The target is the ATP-binding subunit of a hemin importer from Hyphomicrobiales: MALAISDIRVVAGHRKILGPVSAEIGPGRMTAVIGPNGAGKSTLLKAISGERRPEAGHVSLDGDDVFAIPPAELARRRAVLPQAAAIAFPFTAFEIVGLGLRQRAGLTATARRQAVEEAFAAVDLEGFGDRLYQRLSGGEQQRVQLARVLCQIGRPVEDGRAKLLLLDEPTASLDIRHQLDVLAIARRFADEGGIVVTVLHDLNMAVGFCDRLMVLQAGALAADGEPARLVEEGVLSKVFGTPMTILQPSGWARPAVLPDLSAIHAGRRSDAVPEPVTRMAGARTRAR

The starting binder, an 85-residue minibinder: SSDDDDEANAREIQRYFVTFEQHFTEVLDNDGNLSIRQLKRMLRSLRRIIKRVKEIAKTEDQKELLGIAIRLYKFLQEQLREAQQ

A model of the two together, with the target as the first chain:
């Protein structure tokens, strides 16, 4: 069992932030942590990463308590992609990616350069090394950060042991194409035998990319399971407080989830706003 | 200087690369919104790194640390100036 979370609880001052939460996550899996704002999602990720010690319970990676693993060893076994931020660092993309290699001691300059070039290839940014980070698009900046993180942990599986990749809102502030690019790279890491845990806000990205959803609400694990099952059981409607419709487009391997907008327009929960006393049929009013 | 001195200096510079990376990561983790206390601490650390690396770096790779440390230092100086306004 690669990642185990056992009855963790996190408190800040007098306020419960998270817990108790238990889960076991195996290799080759991509798990989304979803839920309303303030549900404890980033706190859970920080407990898993070894960044935030829980007040109770424990987190283990291959049976080792993440808080007992020496920092240099932990950095080789798991990496965290932080939330995208527009920071105007005066560095080349090569320099940024190379920072990940500091936890991989014993590399020659040639080996470091090769590892950086391989990381750029892994995120589809071959040839970007000399570009200034601050001049890249937000999506390119996030992929540079992902390349840095991949340099840190190396291959998704080494010596029969899966590596842990944690993504903290990796698609925030990105357009949809760049969101897909980042999540596809993370999906590939899991497909190659790694472990991915990601905080996502977009339900369709979570359902589309992930094998499992962990749904948090008010600091508690409200649901945990396969996306299709949780959608079918109506858990998402309850957690987010709005009816959801499930669609399975022809040719898609996974369903789409949409809020049920008919309750707003058809008046099912309240009378619909009356239509304006405008012109009759044959002329259509267009929204701007 | 002897080969032993060069090896010791290289290990010291490698430790400074680690410290630099830790500062860089902390800036990212805070979305660049560092407190005045954090900024002052990082600036003192980088100033020490810059001074020592100037004294002992010989190779181009080692001198690269000097360049990136100075650039981060200047970036954080501007952040401190803005935070004090």
């Amino acid at each position: 069992m690669a990642l185990a979370i056992s009855d963790i609880r996190v408190v800040a001052g007098h306020r419960k932030i998270l817990g108790p939460v238990s889960a076991e996550i195996g290799p080759g899996r991509m798990t989304a942590v979803i839920g309303p704002n303030g549900a404890g999602k980033s706190t859970l990720l920080k407990a898993i990463s070894g960044e935030r010690r829980p007040e109770a319970g424990h987190v283990s990676l291959d049976g080792d308590d993440v808080f007992a693993i020496p920092p240099a060893e932990l950095a080789r076994r798991r990496a965290v992609l932080p939330q995208a931020a527009a920071i105007a660092f005066p560095f080349t993309a090569f320099e940024i990616v190379g920072l990940g290699l500091r936890q991989r001691a014993g590399l020659t300059a040639t080996a470091r350069r090769q590892a950086v070039e391989e990381a750029f290839a892994a995120v589809d940014l071959e040839g970007f090394g000399d570009r200034l980070y601050q001049r890249l698009s937000g999506g390119e900046q996030q992929r540079v950060q992902l390349a840095r993180v991949l340099c840190q942990i190396g291959r998704p599986v080494e010596d029969g042991r899966a590596k842990l990749l944690l993504l903290d809102e990796p698609t925030a502030s990105l357009d949809i194409r760049h969101q897909l690019d980042v999540l596809a790279i993370a999906r590939r890491f899991a497909d190659e035998g790694g472990i991915v845990v990601t905080v996502l806000h977009d339900l369709n990205m979570a359902v589309g990319f992930c094998d499992r959803l962990m749904v948090l609400q008010a600091g508690a694990l409200a649901a945990d399971g396969e996306p299709a099952r949780l959608v079918e059981e109506g858990v998402l409607s309850k957690v987010f407080g709005t009816p959801m419709t499930i669609l399975q487009p022809s040719g898609w391997a996974r369903p789409a989830v949409l809020p049920d907008l008919s309750a707003i327009h058809a008046g099912r929960r309240s009378d619909a706003v009356p239509e304006p006393v405008t012109r009759m049929a044959g002329a259509r009013t267009r929204a701007r | 200087s002897s080969d032993d001195d060069d090896e010791a200096n290289a290990r010291e510079i490698q430790r400074y690369f680690v410290t630099f990376e830790q500062h860089f990561t902390e800036v990212l983790d805070n979305d660049g919104n560092l407190s005045i206390r954090q900024l002052k601490r990082m600036l003192r650390s980088l100033r020490r790194i810059i001074k020592r690396v100037k004294e002992i770096a010989k190779t181009e790779d080692q001198k690269e640390l000097l360049g990136i440390a100075i650039r981060l230092y200047k970036f954080l100086q501007e952040q401190l100036r803005e935070a004090q306004q």

The site combines a hydrophobic target loop (F89, P90, F91) with a helix bearing E95, I96, L99 and R102, flanked by Q145 and R148. The binder meets it with helices 1 and 3. All structures and binding effects here are computer predictions, not measurements. Each mutation is made in the current lead, the best binder so far, which is initially the starting sequence.

How does E21Y rate as a change to binding?

Prediction: Very harmful, most likely. Binder E21, on helix 1, rests against target R102, whereas the tyrosine mutant has no reliable bound pose. That leaves no new contacts to explain the drop.

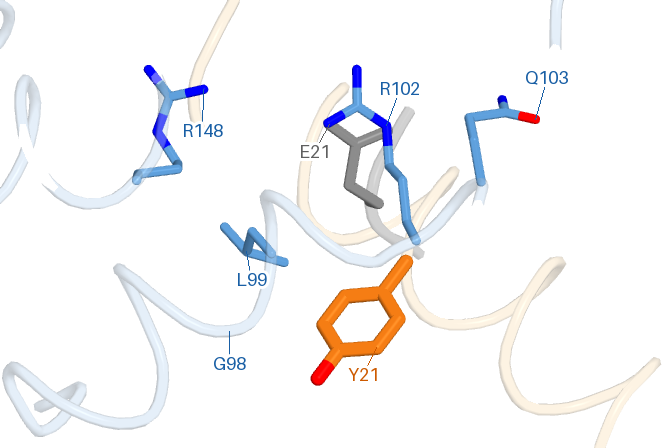
E21Y near target L99, R102, Q103 and R148, with the old side chain gray, the new one orange and target residues blue. Here and below, any dashes link polar atoms that lie close in one sampled model; the text follows the consensus of the predictions, so the two can differ.

True or false: the F24W mutant and the current lead bind about equally?

Prediction: False; the mutant is expected to bind far worse. Binder F24, on helix 1, nestles among target F89, I96, L99 and R148. No dependable complex emerges with tryptophan, whose larger ring may not fit there.

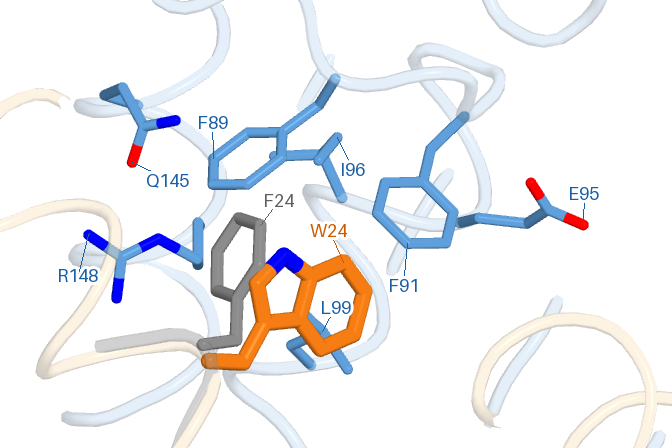
F24W overlaid on the lead's pose, among target F89, I96, L99 and R148.

Where does D31Q land relative to the current lead?

Prediction: On par, so the lead stays. Binder loop residue D31 touches target A85. Glutamine also reaches target P82 and hydrogen-bonds to the Q83 backbone, but these additions bring no clear advantage.

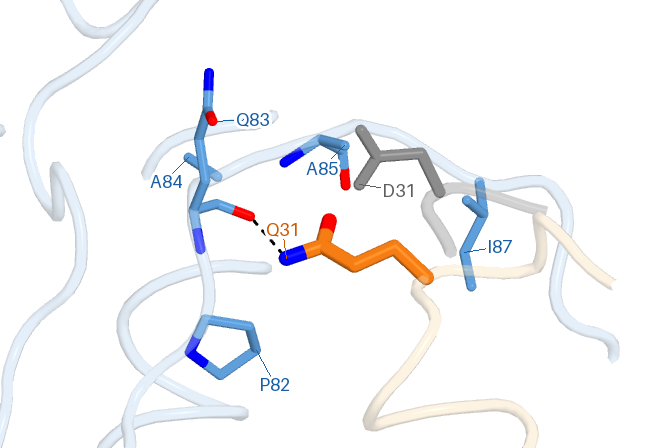
D31Q beside target P82, Q83 and A85.

Is there any binding benefit from E64K?

Prediction: None; it is a large predicted liability. Binder E64, on helix 3, has no lasting target contact, yet the mutant cannot be placed reliably. The charge reversal may matter, though the contacts do not show why.

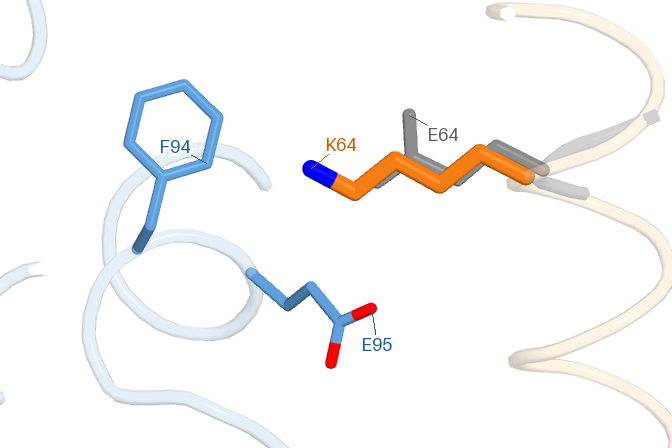
E64K overlaid on the lead's pose, near target F94 and E95.

Does I68L leave binding intact?

Prediction: Yes, and computed binding improves greatly. On binder helix 3, isoleucine contacts target F91, while leucine reaches both F91 and E95. Binder R71 and L72 now settle against target P90 and F91 respectively, although binder F75 loses target F89. Moving the side-chain branch away from the backbone probably suits the helix and its fit here. I68L is carried forward.

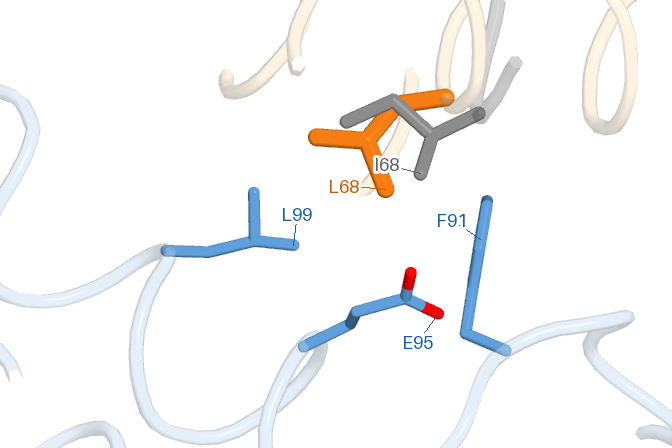
I68L beside target F91, E95 and L99.

With L68 in place, is D31Q harmful or helpful?

Prediction: Harmful, apparently. Both aspartate and glutamine lie against target A85, so the contacts leave the decline unexplained.

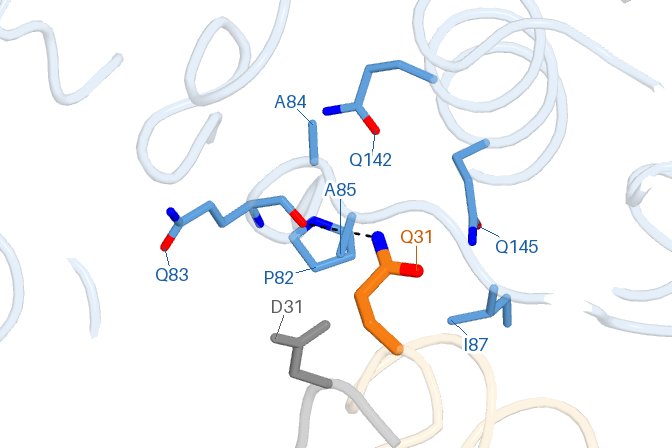
D31Q near target P82, A85, I87 and Q145.

How does D29S rate as a change to binding?

Prediction: Neutral, most likely. Binder D29, on helix 1, sits near the similarly charged target E51. Serine removes that pairing and forms no stable contact, suggesting that the repulsion costs little. The lead keeps D29.

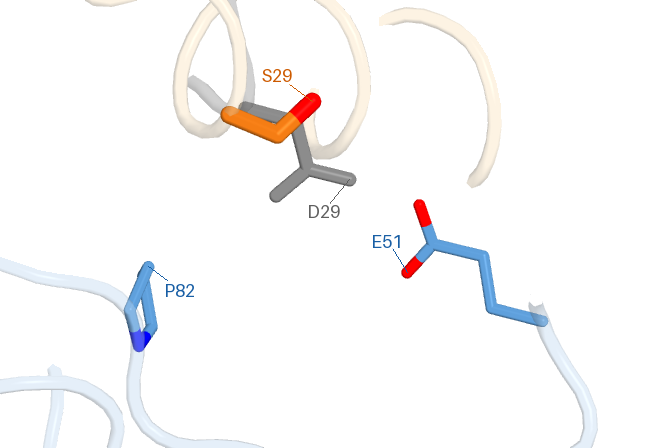
D29S near target E51 and P82.

True or false: the L68Y mutant and the current lead bind about equally?

Prediction: False; modelled binding is far worse. Tyrosine retains target F91 and E95 and adds L99. However, binder R71 stops leaning on target P90, and binder L72 shifts from target F91 to F89. The bulky ring may disturb how its neighbors fit.

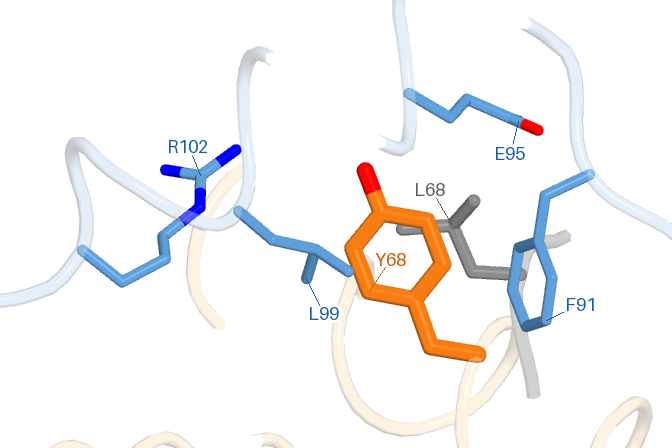
L68Y among target F91, E95, L99 and R102.

Where does F20E land relative to the current lead?

Prediction: Far below it. Binder F20, on helix 1, covers target F91 and L99, and the glutamate mutant finds no convincing pose. A carboxylate is probably costly to bury against these nonpolar side chains.

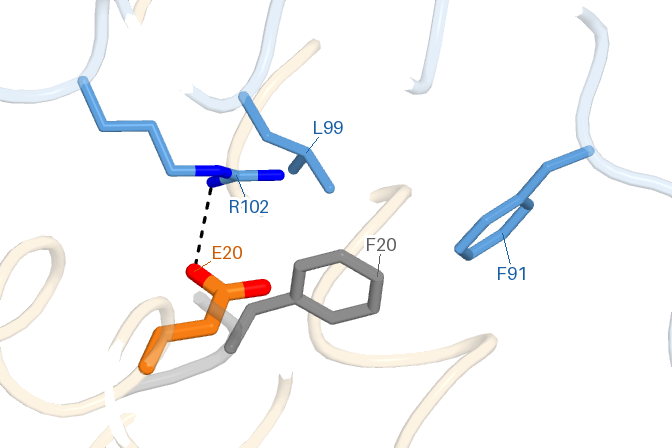
F20E near target F91, L99 and R102.

Does L68V bring any binding benefit?

Prediction: None; it is computed to be a severe liability. Leucine's contacts with target F91 and E95 give way to an uncertain pose. Valine is shorter and, like isoleucine, branches next to the backbone, so it may lack both the reach and the shape.

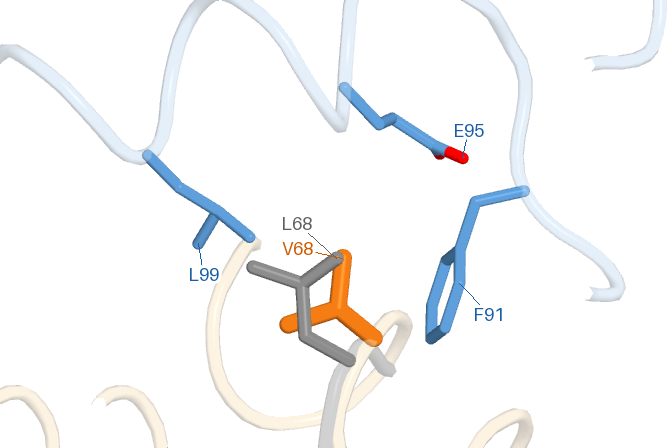
L68V beside target F91, E95 and L99.

Does L68M leave binding intact?

Prediction: Yes, essentially untouched in the model. Methionine preserves the contacts with target F91 and E95 and adds L99. Its flexible chain can plausibly adapt where a rigid tyrosine ring cannot. The lead retains L68.

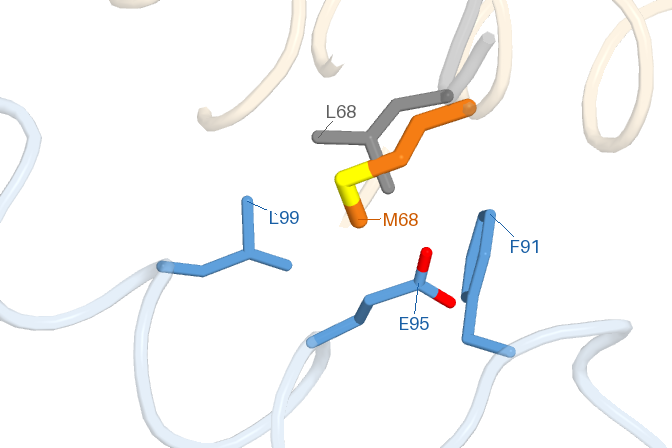
L68M beside target F91, E95 and L99.

Is F20L harmful or helpful?

Prediction: Very harmful, apparently. Phenylalanine spans target F91 and L99, but leucine only grazes L99. Binder L72 also loses target F91, while binder V18 picks up target Q103. Hydrophobicity alone seems insufficient without the ring's broad surface.

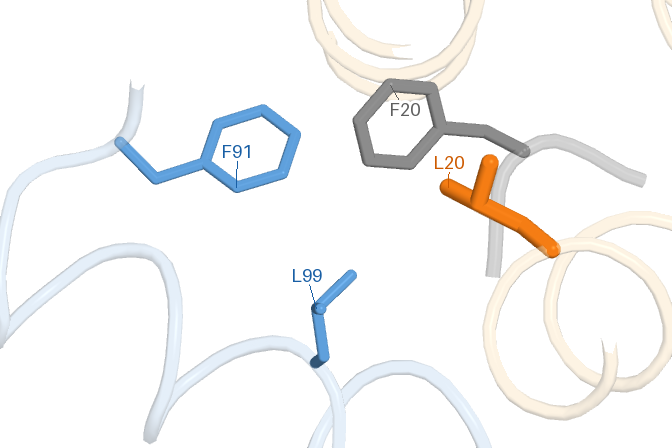
F20L beside target F91 and L99.

How does K63Y rate as a change to binding?

Prediction: Harmful, most likely. Neither lysine nor tyrosine at this helix 3 position holds a contact with the target, so the interface offers no direct explanation.

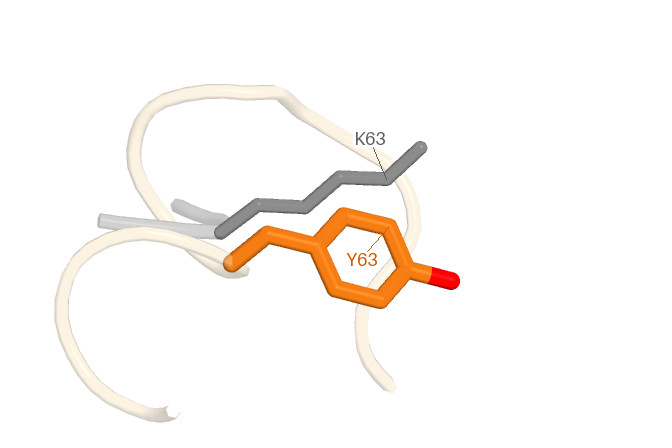
K63Y, with no target residue close enough to be drawn.

True or false: the L28S mutant and the current lead bind about equally?

Prediction: False; much weaker binding is expected. Binder L28, on helix 1, presses against target P82, F89 and Q145. Serine merely brushes these and I87. Although binder F24 gains target Q145, the small polar side chain probably leaves the space underfilled.

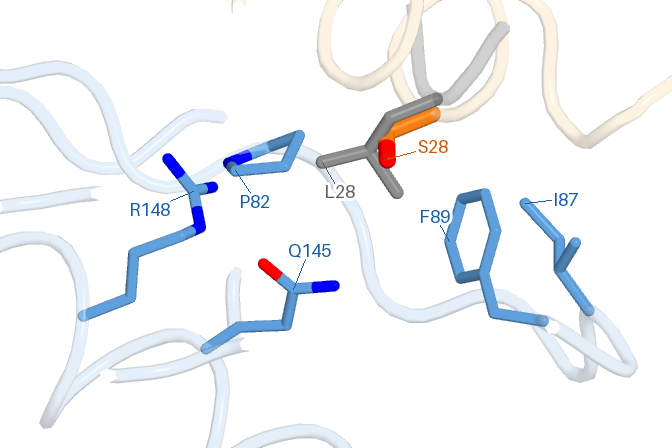
L28S among target P82, I87, F89 and Q145.

Where does G32S land relative to the current lead?

Prediction: Far below it. Both residues only skim target I87 from the binder's loop. Salt bridges appear from binder D29 to target K46 and from binder E64 to target R112, but binder L72 loses target F91. The loop may need a backbone shape that glycine adopts more easily.

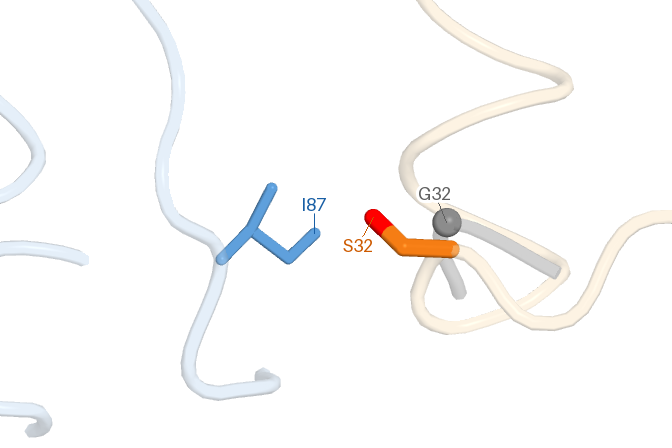
G32S beside target I87.

Is there any binding benefit from E21Y in the lead carrying L68?

Prediction: Yes, a predicted benefit. Here binder E21 hydrogen-bonds to target Q103. Tyrosine instead lies against target L99, G100, Q103, R148 and Q152, hydrogen-bonding to the last two, and binder D61 gains a backbone hydrogen bond with target R102. A ring with a polar tip seems to suit this mixed surface. The same mutation fares far worse in the starting binder, which differs only at position 68, so its value appears to depend on how helix 3 sits. E21Y is carried forward.

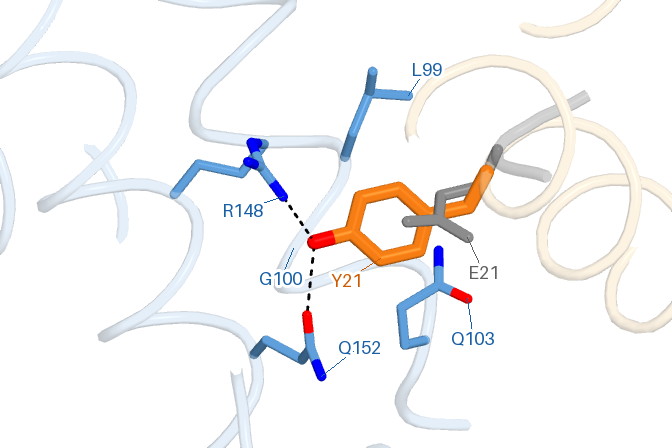
E21Y among target L99, G100, Q103, R148 and Q152.

With Y21 and L68 present, does D31Q leave binding intact?

Prediction: Yes, computed binding is about the same. Glutamine touches target A85 just as aspartate does, and the lead keeps D31.

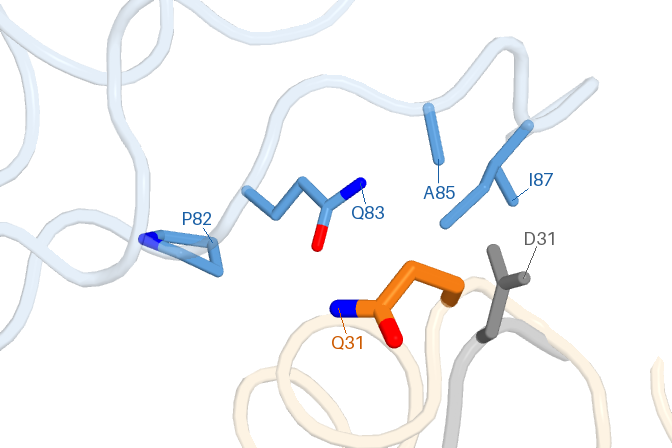
D31Q near target P82, Q83, A85 and I87.

The best design overall is E21Y+I68L, predicted to bind far better than the start: SSDDDDEANAREIQRYFVTFYQHFTEVLDNDGNLSIRQLKRMLRSLRRIIKRVKEIAKTEDQKELLGLAIRLYKFLQEQLREAQQ

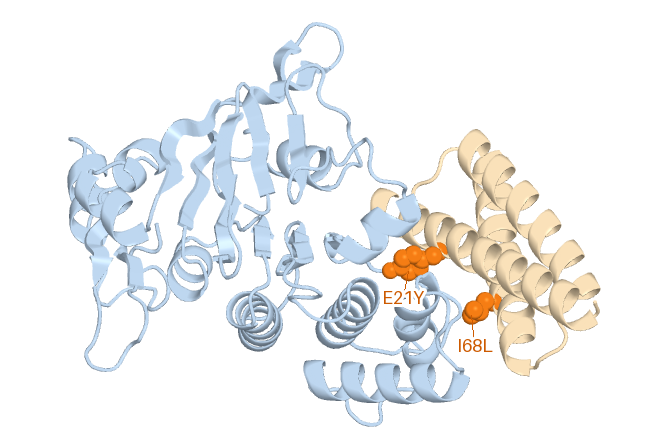
The final complex, with the target pale blue, the binder pale orange and the E21Y+I68L side chains as orange spheres.

The predictions favor a closely fitted hydrophobic face over target F89, F91, I96 and L99. On binder helix 1, that means phenylalanine at 20 and 24 and leucine at 28. On helix 3, position 68 prefers leucine or methionine to isoleucine, valine or tyrosine. With L68 present, tyrosine at 21 extends the interface to target R148 and Q152. In the final model, salt bridges border this core, joining binder R71 to target E95, binder D61 to target R102 and R112, and binder E64 to target R102.

The predictions disfavor leucine or glutamate at binder position 20, tryptophan at 24 and serine at 28. They also favor keeping binder G32, K63 and E64, where the tested mutations are costly despite little or no direct contact beforehand. D29S and D31Q offer no gain. Across these mutants, side-chain fit appears to be a better guide than added contacts.